Q: The target is a bacteriophage T5 Orf172 DNA-binding domain-containing protein from Pricia sp., possibly just one domain of it: MVYYLYIINCVGTDYYKIGVSDRPKSRVVTLQTGCPYCLELVKKYAFKTKLEAYAAEAVTHRVLNDHLVHGEWFKLKYFKLIRWEHITKGNRQQKEYAYRARLLSQQ

The starting design is a 76-residue minibinder: MSKEEQEKIIQELKNRFARVLDLIKNSKDRAKVISTAAGLVSMIDFDAEHFPEVRERALAIKAKVHKNMNAYFDAQ

The two are predicted to dock like this:
């Protein structure tokens, strides 16, 4: 099963929703019923596990916290300049290196 | 890898899994629960890749982490 970190835009505005779903297109349809703006799915990033998707969401929300409006909605004036792949993928290799170094130092 | 070294690795992973379970039950800090579980999975992936003697046992713990985290997310 594949889980997505998705980014939805209120078309014509700088407002974006960043969340997790296994069906981001269906999520847009659900959200549309309560929103006067046309909603568009503008990015999705696939993960093999829920944990990886929600971890990416948590990092992304933390990085963008200064732009939080409320809930999971953000005002992102410079959306096109954000390096989304860098934020959402994290630095997995550094974590593995730090763990190995600590393990070996305990001899 | 000696049997003692194998058991040391597995016991550390079990201790960290117990901490994840405790955070699931008792913590109000969702980000801390998620980051602790993700860190444990990363440690398990490293151990399974580099220490074949513990791979099967480490991957069993990883499966339990995902099972419990999936339940955690579904309860939200």
């Amino acid at each position: 099963m594949v889980y997505y970190l998705y980014i939805i835009n209120c078309v014509g505005t700088d407002y974006y929703k960043i969340g997790v779903s296994d069906r981001p297109k269906s999520r847009v349809v659900t959200l549309q019923t309560g929103c006067p703006y046309c909603l568009e799915l503008v990015k999705k990033y696939a993960f093999k596990t829920k944990l990886e998707a929600y971890a990416a969401e948590a990092v992304t929300h933390r990085v963008l916290n200064d732009h939080l409006v409320h809930g999971e909605w953000f005002k992102l004036k410079y959306f096109k300049l954000i390096r989304w792949e860098h934020i959402t993928k994290g630095n997995r290799q550094q974590k593995e290196y730090a763990y190995r170094a600590r393990l070996l130092s305990q001899q | 890898m000696s049997k003692e070294e194998q058991e040391k690795i597995i016991q550390e992973l079990k201790n960290r899994f117990a901490r994840v379970l405790d955070l699931i039950k008792n913590s109000k800090d969702r980000a801390k629960v998620i980051s602790t579980a993700a860190g444990l999975v990363s440690m398990i992936d490293f151990d399974a890749e580099h220490f074949p003697e513990v791979r099967e046992r480490a991957l069993a713990i990883k499966a339990k982490v995902h099972k419990n985290m999936n339940a955690y997310f579904d309860a939200q």

What is the site like?

A: It is mostly helical. One stretch of the target presents Thr49, Lys50, Leu51, Tyr54, Ala55 and Ala58, and another presents Tyr99, Arg100, Arg102 and Leu103. The binder's second and third helices meet the former, and its first and second helices meet the latter. Every structure and outcome here is a computational prediction, not a measurement. Each step modifies the parent sequence, meaning the best design so far.

Q: What does swapping Ser35 to Leu, in the binder's second helix, do?

A: Predicted affinity is much higher. Serine makes no lasting contact, whereas leucine rests against target Ala55 and Ala58, and the binder shifts position. Those small alanines probably leave a nonpolar surface that a larger hydrophobic side chain can cover. Leu35 joins the parent sequence.

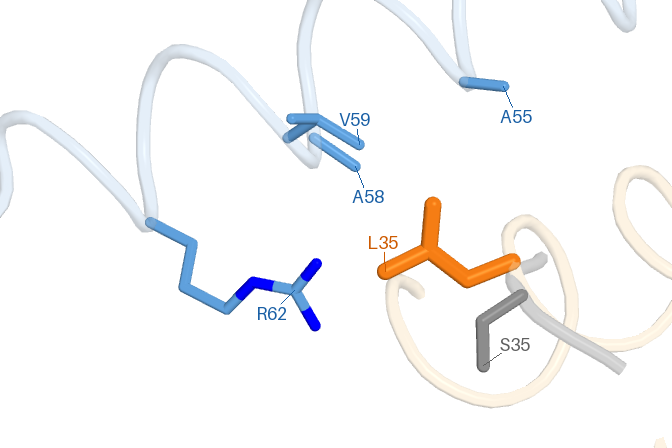
Ser35 to Leu, with the old side chain gray, the new one orange, and target Ala55, Ala58, Val59 and Arg62 blue. Throughout, dashed lines are the polar contacts of just the one model drawn; the text counts only contacts that most of the models share.

Q: And Phe73 to Met, in the third helix?

A: That swap is expected to hurt, so Phe73 stays. Both side chains lie against target Lys50, Leu51 and Tyr54, so the contacts alone don't explain it. A rigid ring may fit there better than a flexible chain.

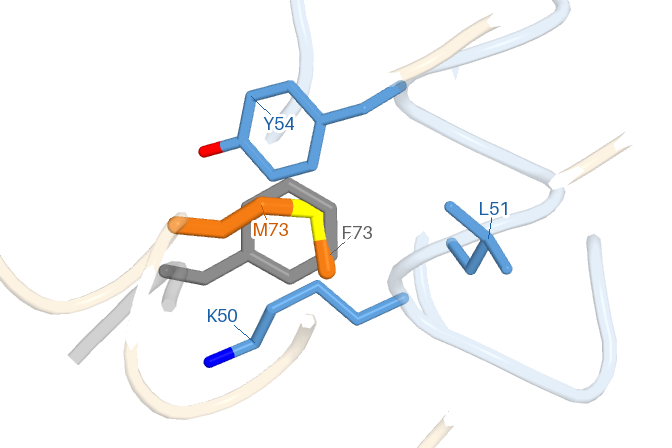
Phe73 to Met beside target Lys50, Leu51 and Tyr54.

Q: How does Ile34 to Leu, in the second helix, fare?

A: The modelled interaction gets weaker, and the swap is dropped. Isoleucine touches target Tyr54 and Ala55, but leucine keeps only Tyr54. These side chains are the same size, which suggests that branching close to the backbone matters here.

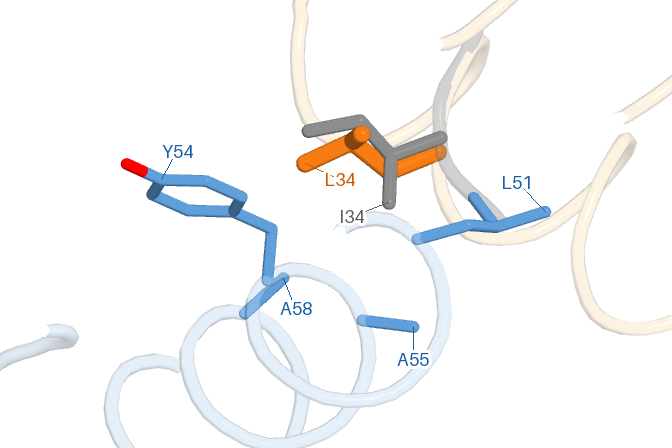
Ile34 to Leu near target Leu51, Tyr54, Ala55 and Ala58.

Q: What about His66 to Glu, in the third helix?

A: Predicted affinity is lower. Histidine sits against target Thr49 and Leu51, while glutamate only grazes Thr49. Binder Val41 picks up contact with target Leu51, apparently without making up the loss. A carboxylate is probably a poor substitute for a ring beside that leucine, and His66 remains.

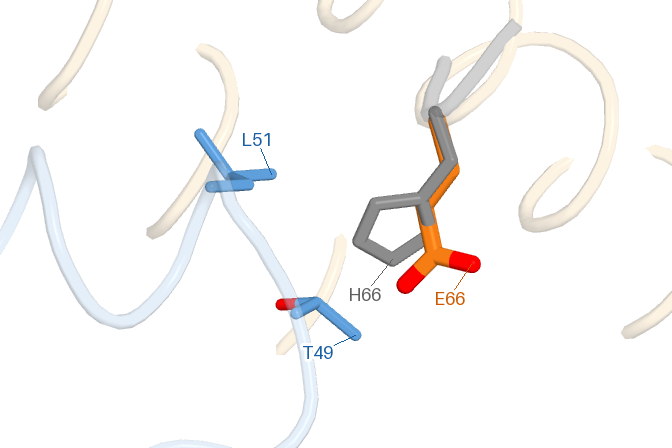
His66 to Glu with target Thr49 and Leu51.

Q: What happens with Phe73 to His?

A: It is expected to hurt a great deal. Histidine still meets target Lys50 and Tyr54 but loses Leu51, although binder Val41 gains that contact. The smaller, more polar ring seems a poor cover for this patch. The parent sequence is unchanged.

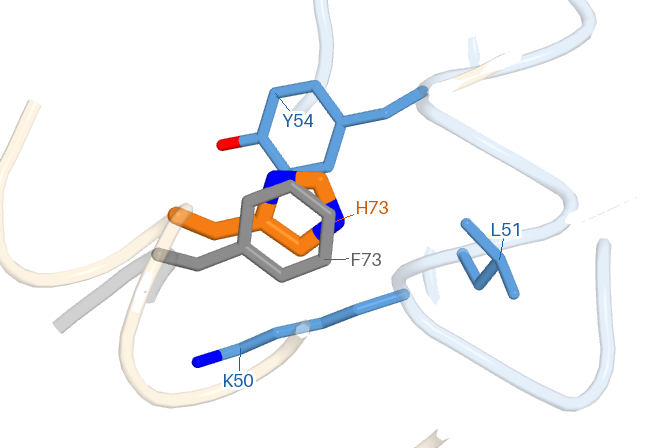
Phe73 to His next to target Lys50, Leu51 and Tyr54.

Q: The next step combines Ile9 to Val and Arg16 to Tyr in the first helix, Ala38 to Glu in the second, and Asp74 to Asn in the third. What is the result?

A: The modelled interaction gets far weaker, and the binder can no longer be placed reliably. In the parent sequence, Ile9 brushes target Arg100 and Leu104, Arg16 hydrogen-bonds to target Tyr99, Ala38 lies against target Leu51, and Asp74 forms a salt bridge with target Lys50. Pushing a charge against the leucine or losing the salt bridge could each be costly, but no swap can be singled out. None is kept.

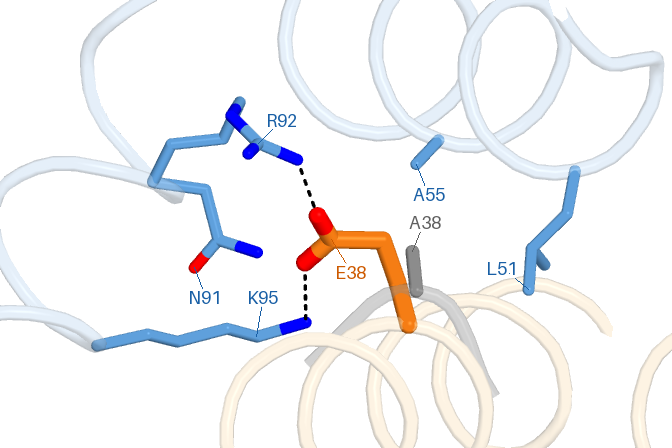
Ala38 to Glu among target Leu51, Ala55, Asn91, Arg92 and Lys95.

Q: What does Arg30 to Glu, in the second helix, do?

A: Predicted affinity is about the same. Arginine only skims target Tyr54, and glutamate has no persistent partner, so the charge reversal probably has little to disturb in this pose. The parent sequence keeps Arg30.

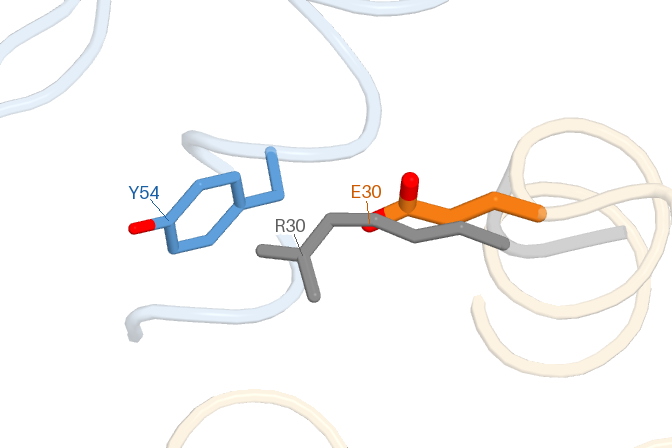
Arg30 to Glu near target Tyr54.

Q: And Ile34 to Met?

A: Predicted affinity is far lower, and Ile34 stays. Where isoleucine nestles against target Tyr54 and Ala55, the methionine variant has no dependable pose to inspect. As with leucine, the loss of a compact side chain branched near the backbone may be the problem.

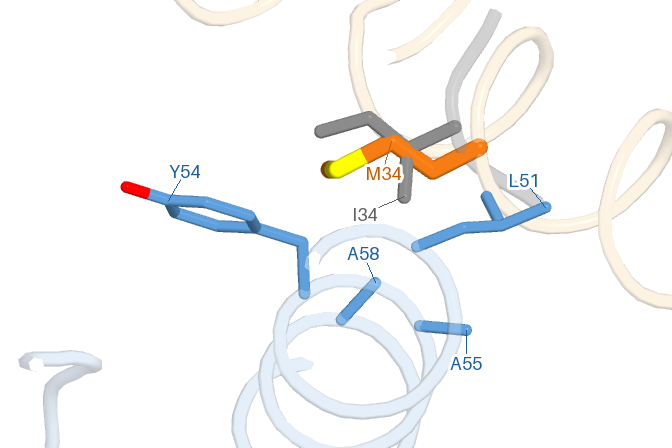
Ile34 to Met with target Leu51, Tyr54, Ala55 and Ala58.

Q: How about Arg16 to His?

A: This swap is expected to hurt and is set aside. Arginine's hydrogen bond to target Tyr99 disappears, and histidine finds nothing to replace it, presumably because it is too short to reach from the first helix.

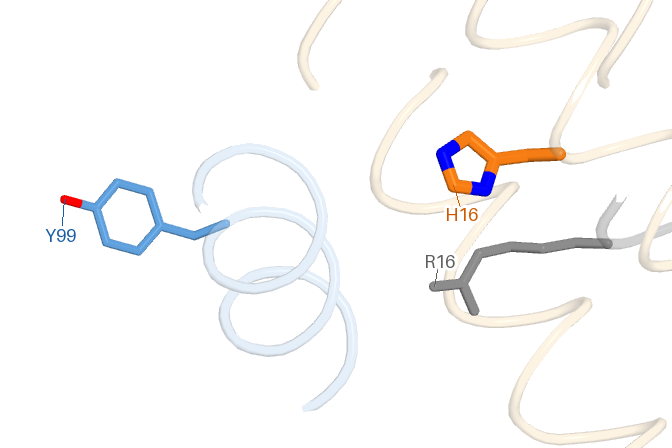
Arg16 to His beside target Tyr99.

Q: What comes of Met43 to Ile, in the second helix?

A: The modelled interaction gets stronger, so Ile43 enters the parent sequence alongside Leu35. Methionine leans on target Tyr99, whereas isoleucine only lightly touches target Ala98 and Arg102. These contacts don't account for the gain.

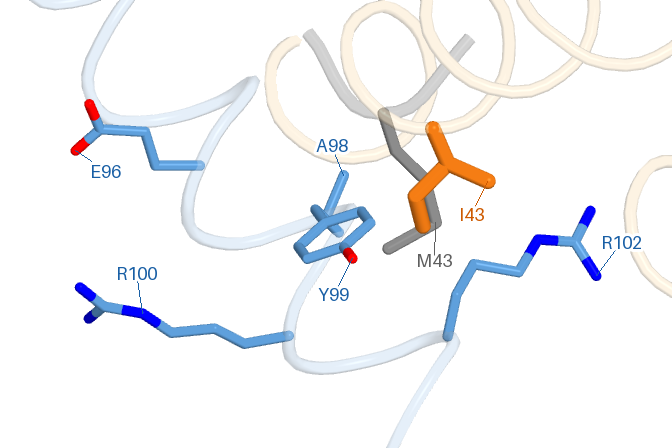
Met43 to Ile among target Ala98, Tyr99, Arg100 and Arg102.

Q: What if one step makes Leu13 to Gln, Ala38 to His, Met69 to Tyr and Phe73 to Tyr?

A: Together they are expected to hurt badly, and all are discarded. Leu13, in the first helix, has no regular contact with the target, but binder Ala38, Met69 and Phe73 all touch target Leu51. Enlarging them at once may crowd that leucine. The variant's placement is too uncertain to confirm this or to blame any one swap.

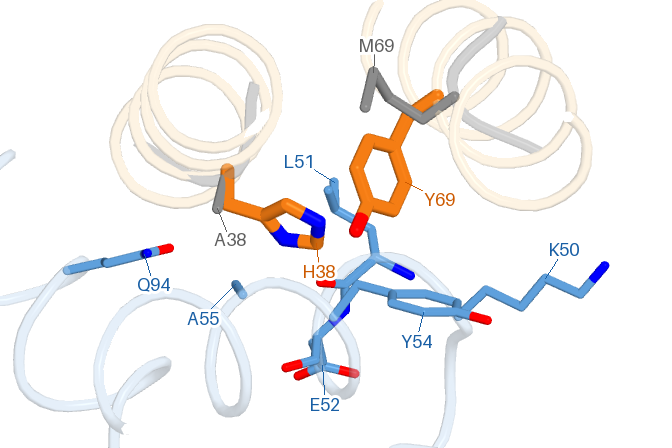
Ala38 to His and Met69 to Tyr, overlaid on the earlier design's pose, near target Lys50, Leu51, Tyr54 and Ala55.

Q: And Phe73 to Tyr by itself?

A: Predicted affinity is lower, though the drop is smaller than for the combination. Tyrosine preserves the contacts with target Lys50, Leu51 and Tyr54 and adds a hydrogen bond to the Leu51 backbone, while binder Val41 also reaches that leucine. The new bond may not repay the cost of taking the hydroxyl out of water. Phe73 is retained.

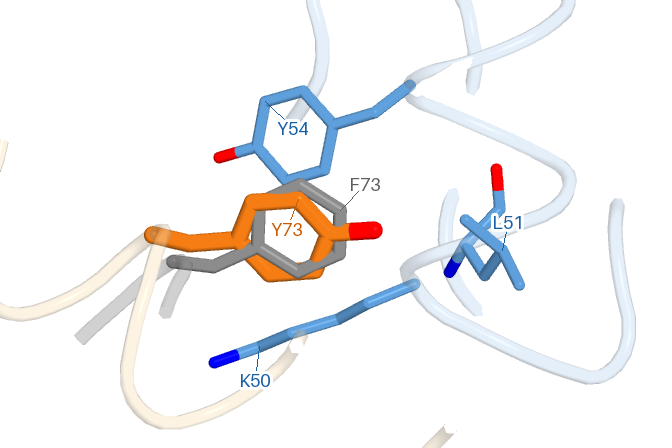
Phe73 to Tyr against target Lys50, Leu51 and Tyr54.

Q: What about Phe73 to Leu?

A: The modelled interaction gets weaker, leaving the parent sequence as it is. Leucine holds on to target Lys50 and Tyr54 but misses Leu51. Taken with methionine, histidine and tyrosine, this suggests that a large, wholly nonpolar ring suits the position in these backgrounds.

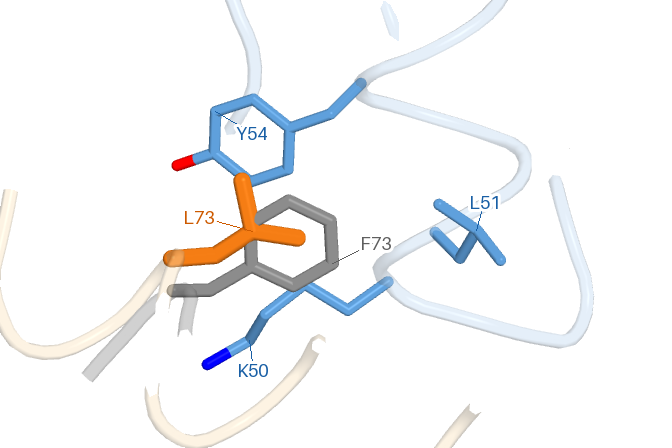
Phe73 to Leu alongside target Lys50, Leu51 and Tyr54.

Q: How does Leu35 to Met turn out?

A: It is expected to hurt, so Leu35 remains. Methionine keeps target Ala55 but trades Ala58 for Val59, and the binder moves. Being hydrophobic is apparently not enough, and leucine's branched end may match the surface over the alanines more closely.

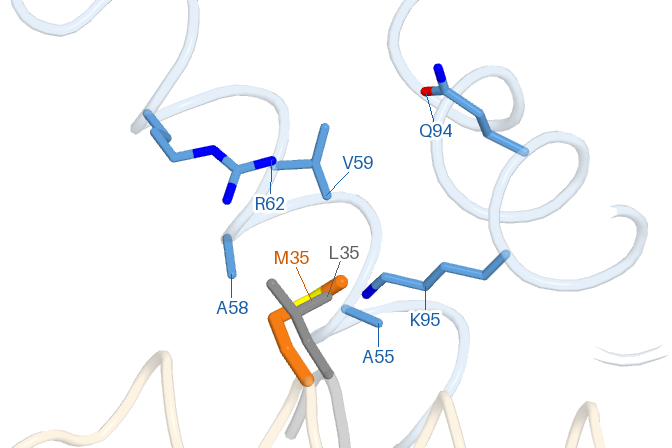
Leu35 to Met near target Ala55, Ala58, Val59 and Arg62.

Q: And Met69 to Ile, in the third helix?

A: Predicted affinity is lower, and the swap is not kept. Either residue contacts target Leu51, but with isoleucine the pose changes and binder Asp47 comes against target Arg100. The contacts give no clear cause, although a stiffer side chain might mould less well around the leucine.

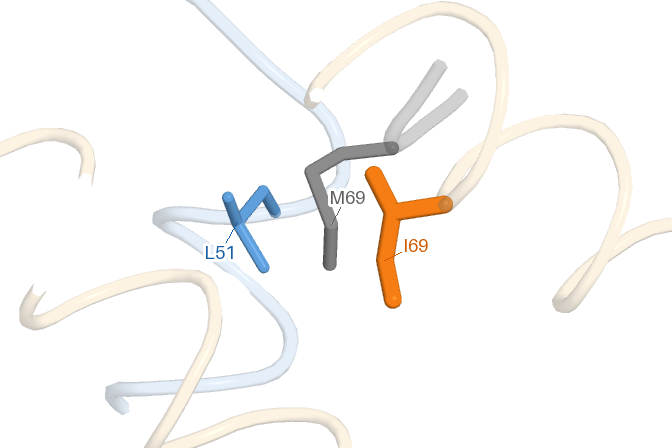
Met69 to Ile beside target Leu51.

Q: What does Ala37 to Arg, in the second helix, do?

A: The modelled interaction gets much weaker, with no trustworthy arrangement of the complex. Alanine sits directly against target Leu51, where there is probably neither room for a long side chain nor a welcome for its charge. Ala37 stays.

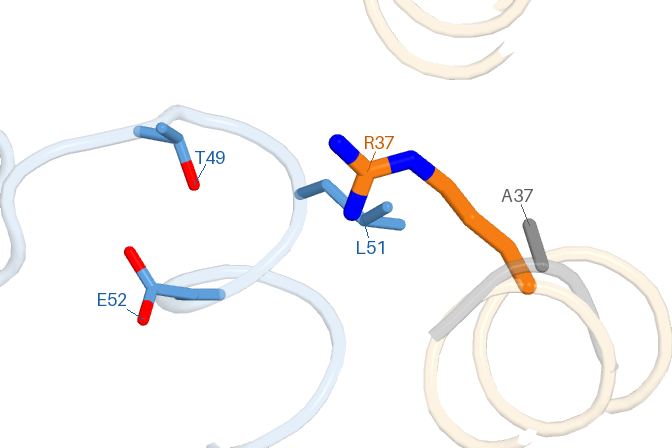
Ala37 to Arg, overlaid on the earlier design's pose, with target Thr49, Leu51 and Glu52.

Q: The next step has Glu5 to Lys and Arg19 to Asn in the first helix, plus Ile34 to Val and Phe73 to Leu. How does it fare?

A: The set is expected to help, and all of it passes into the parent sequence. Glu5 has no stable partner, but Lys5 hydrogen-bonds to target Gln106. Position 19 makes no consistent contact either way. Val34, branched near the backbone like isoleucine, retains target Tyr54 and Ala55, while Leu73 again keeps target Lys50 and Tyr54 and gives up Leu51.

The binder also repositions. Its Arg30 now lies against target Tyr54 and forms a salt bridge with target Glu57, and its Phe46 reaches target Leu103. Since Phe73 to Leu alone lowers predicted affinity, the other swaps seem to offset or alter its effect, but none can take individual credit.

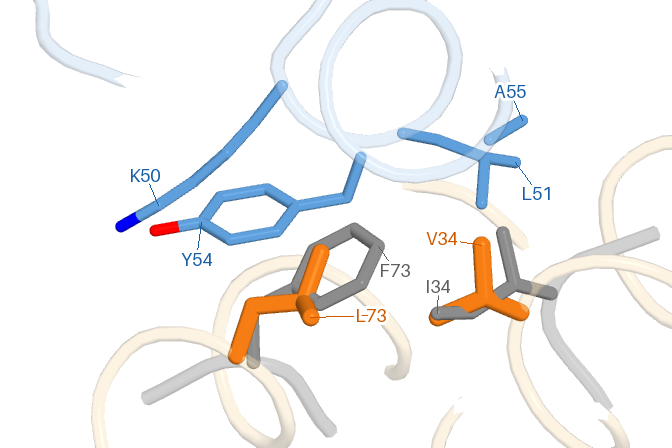
Phe73 to Leu and Ile34 to Val with target Lys50, Leu51, Tyr54 and Ala55.

Q: What about Leu35 to Asp, Phe46 to Gln, His66 to Asn and Leu73 to Phe together?

A: Predicted affinity is lower, so none carries forward. Asp35 exchanges leucine's cover of target Ala55 and Ala58 for a salt bridge with target Arg62. Gln46, in the second helix, keeps target Tyr99 but loses Arg102 and Leu103. Asn66 only brushes target Thr49 and Leu51, where histidine sits snugly, and Phe73 regains Leu51.

Elsewhere, binder Glu12 gains a hydrogen bond to target Gln106, and binder His50 meets target Tyr99. Binder Arg30 loses target Tyr54 and Glu57, and binder Phe51 leaves target Gln106. The new contacts probably fail to replace the lost packing, though the swaps' effects can't be separated.

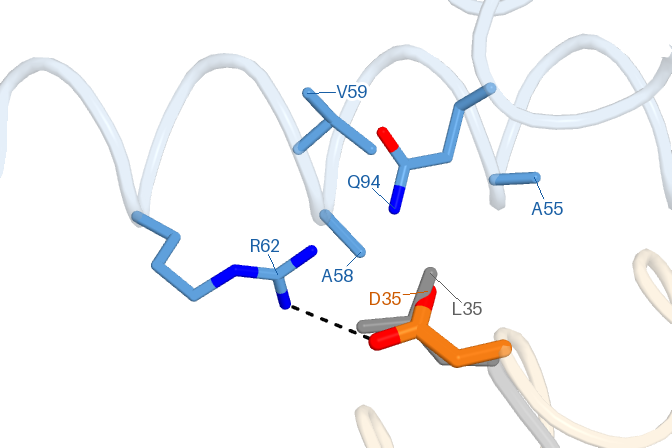
Leu35 to Asp among target Ala55, Ala58, Val59 and Arg62.

Q: And Arg30 to Lys, Val34 to Ile, Asn68 to Asp and Leu73 to Phe?

A: The modelled interaction is essentially unchanged, and the parent sequence stands. Lys30 lacks arginine's contacts with target Tyr54 and Glu57, while Phe73 recovers target Leu51. Ile34 meets target Tyr54 and Ala55 just as valine does, and position 68, in the third helix, has no firm contact before or after. The loss and the gain may cancel.

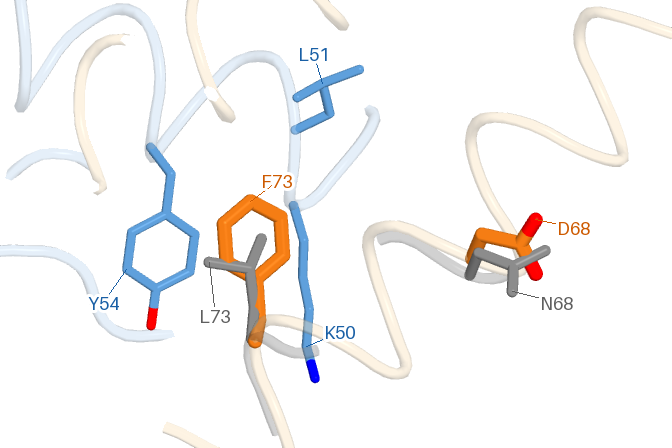
Leu73 to Phe and Asn68 to Asp with target Lys50, Leu51 and Tyr54.

Q: Which design comes out best overall?

A: The one carrying Glu5 to Lys, Arg19 to Asn, Ile34 to Val, Ser35 to Leu, Met43 to Ile and Phe73 to Leu. Its predicted affinity is far higher than the starting design's, and its interface is modelled with confidence.

Its sequence is: MSKEKQEKIIQELKNRFANVLDLIKNSKDRAKVVLTAAGLVSIIDFDAEHFPEVRERALAIKAKVHKNMNAYLDAQ

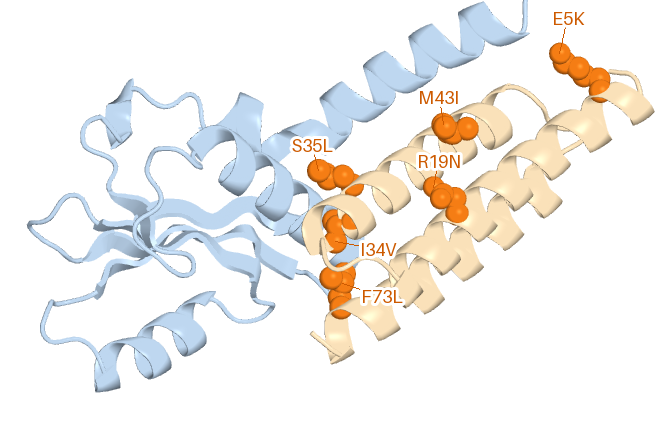
The whole final complex, with the target pale blue, the binder pale orange, and side chains that differ from the start as orange spheres.

Q: So what does this target want from a binder?

A: The predictions favor close, largely nonpolar packing around target Leu51, Tyr54, Ala55 and Ala58. On the binder, that means leucine at 35, valine or isoleucine at 34, small alanines at 37 and probably 38, and His66 and Met69 beside the target's leucine. Phenylalanine does best at 73 when that position changes alone, though leucine serves in the best combination.

On the other stretch, the favored design places Ile43 against target Arg102 and Phe46 against target Tyr99, Arg102 and Leu103. It also pairs binder Glu12 and Asp47 with target Arg102, Asp45 with target Lys95, Asp74 with target Lys50, Arg30 with target Glu57, and Lys5 with target Gln106, although no step isolates the worth of these polar links.

The predictions argue against bulk or charge beside target Leu51, against leucine or methionine at binder position 34, and against trading well-fitted hydrophobic side chains for polar ones merely to gain a hydrogen bond or salt bridge.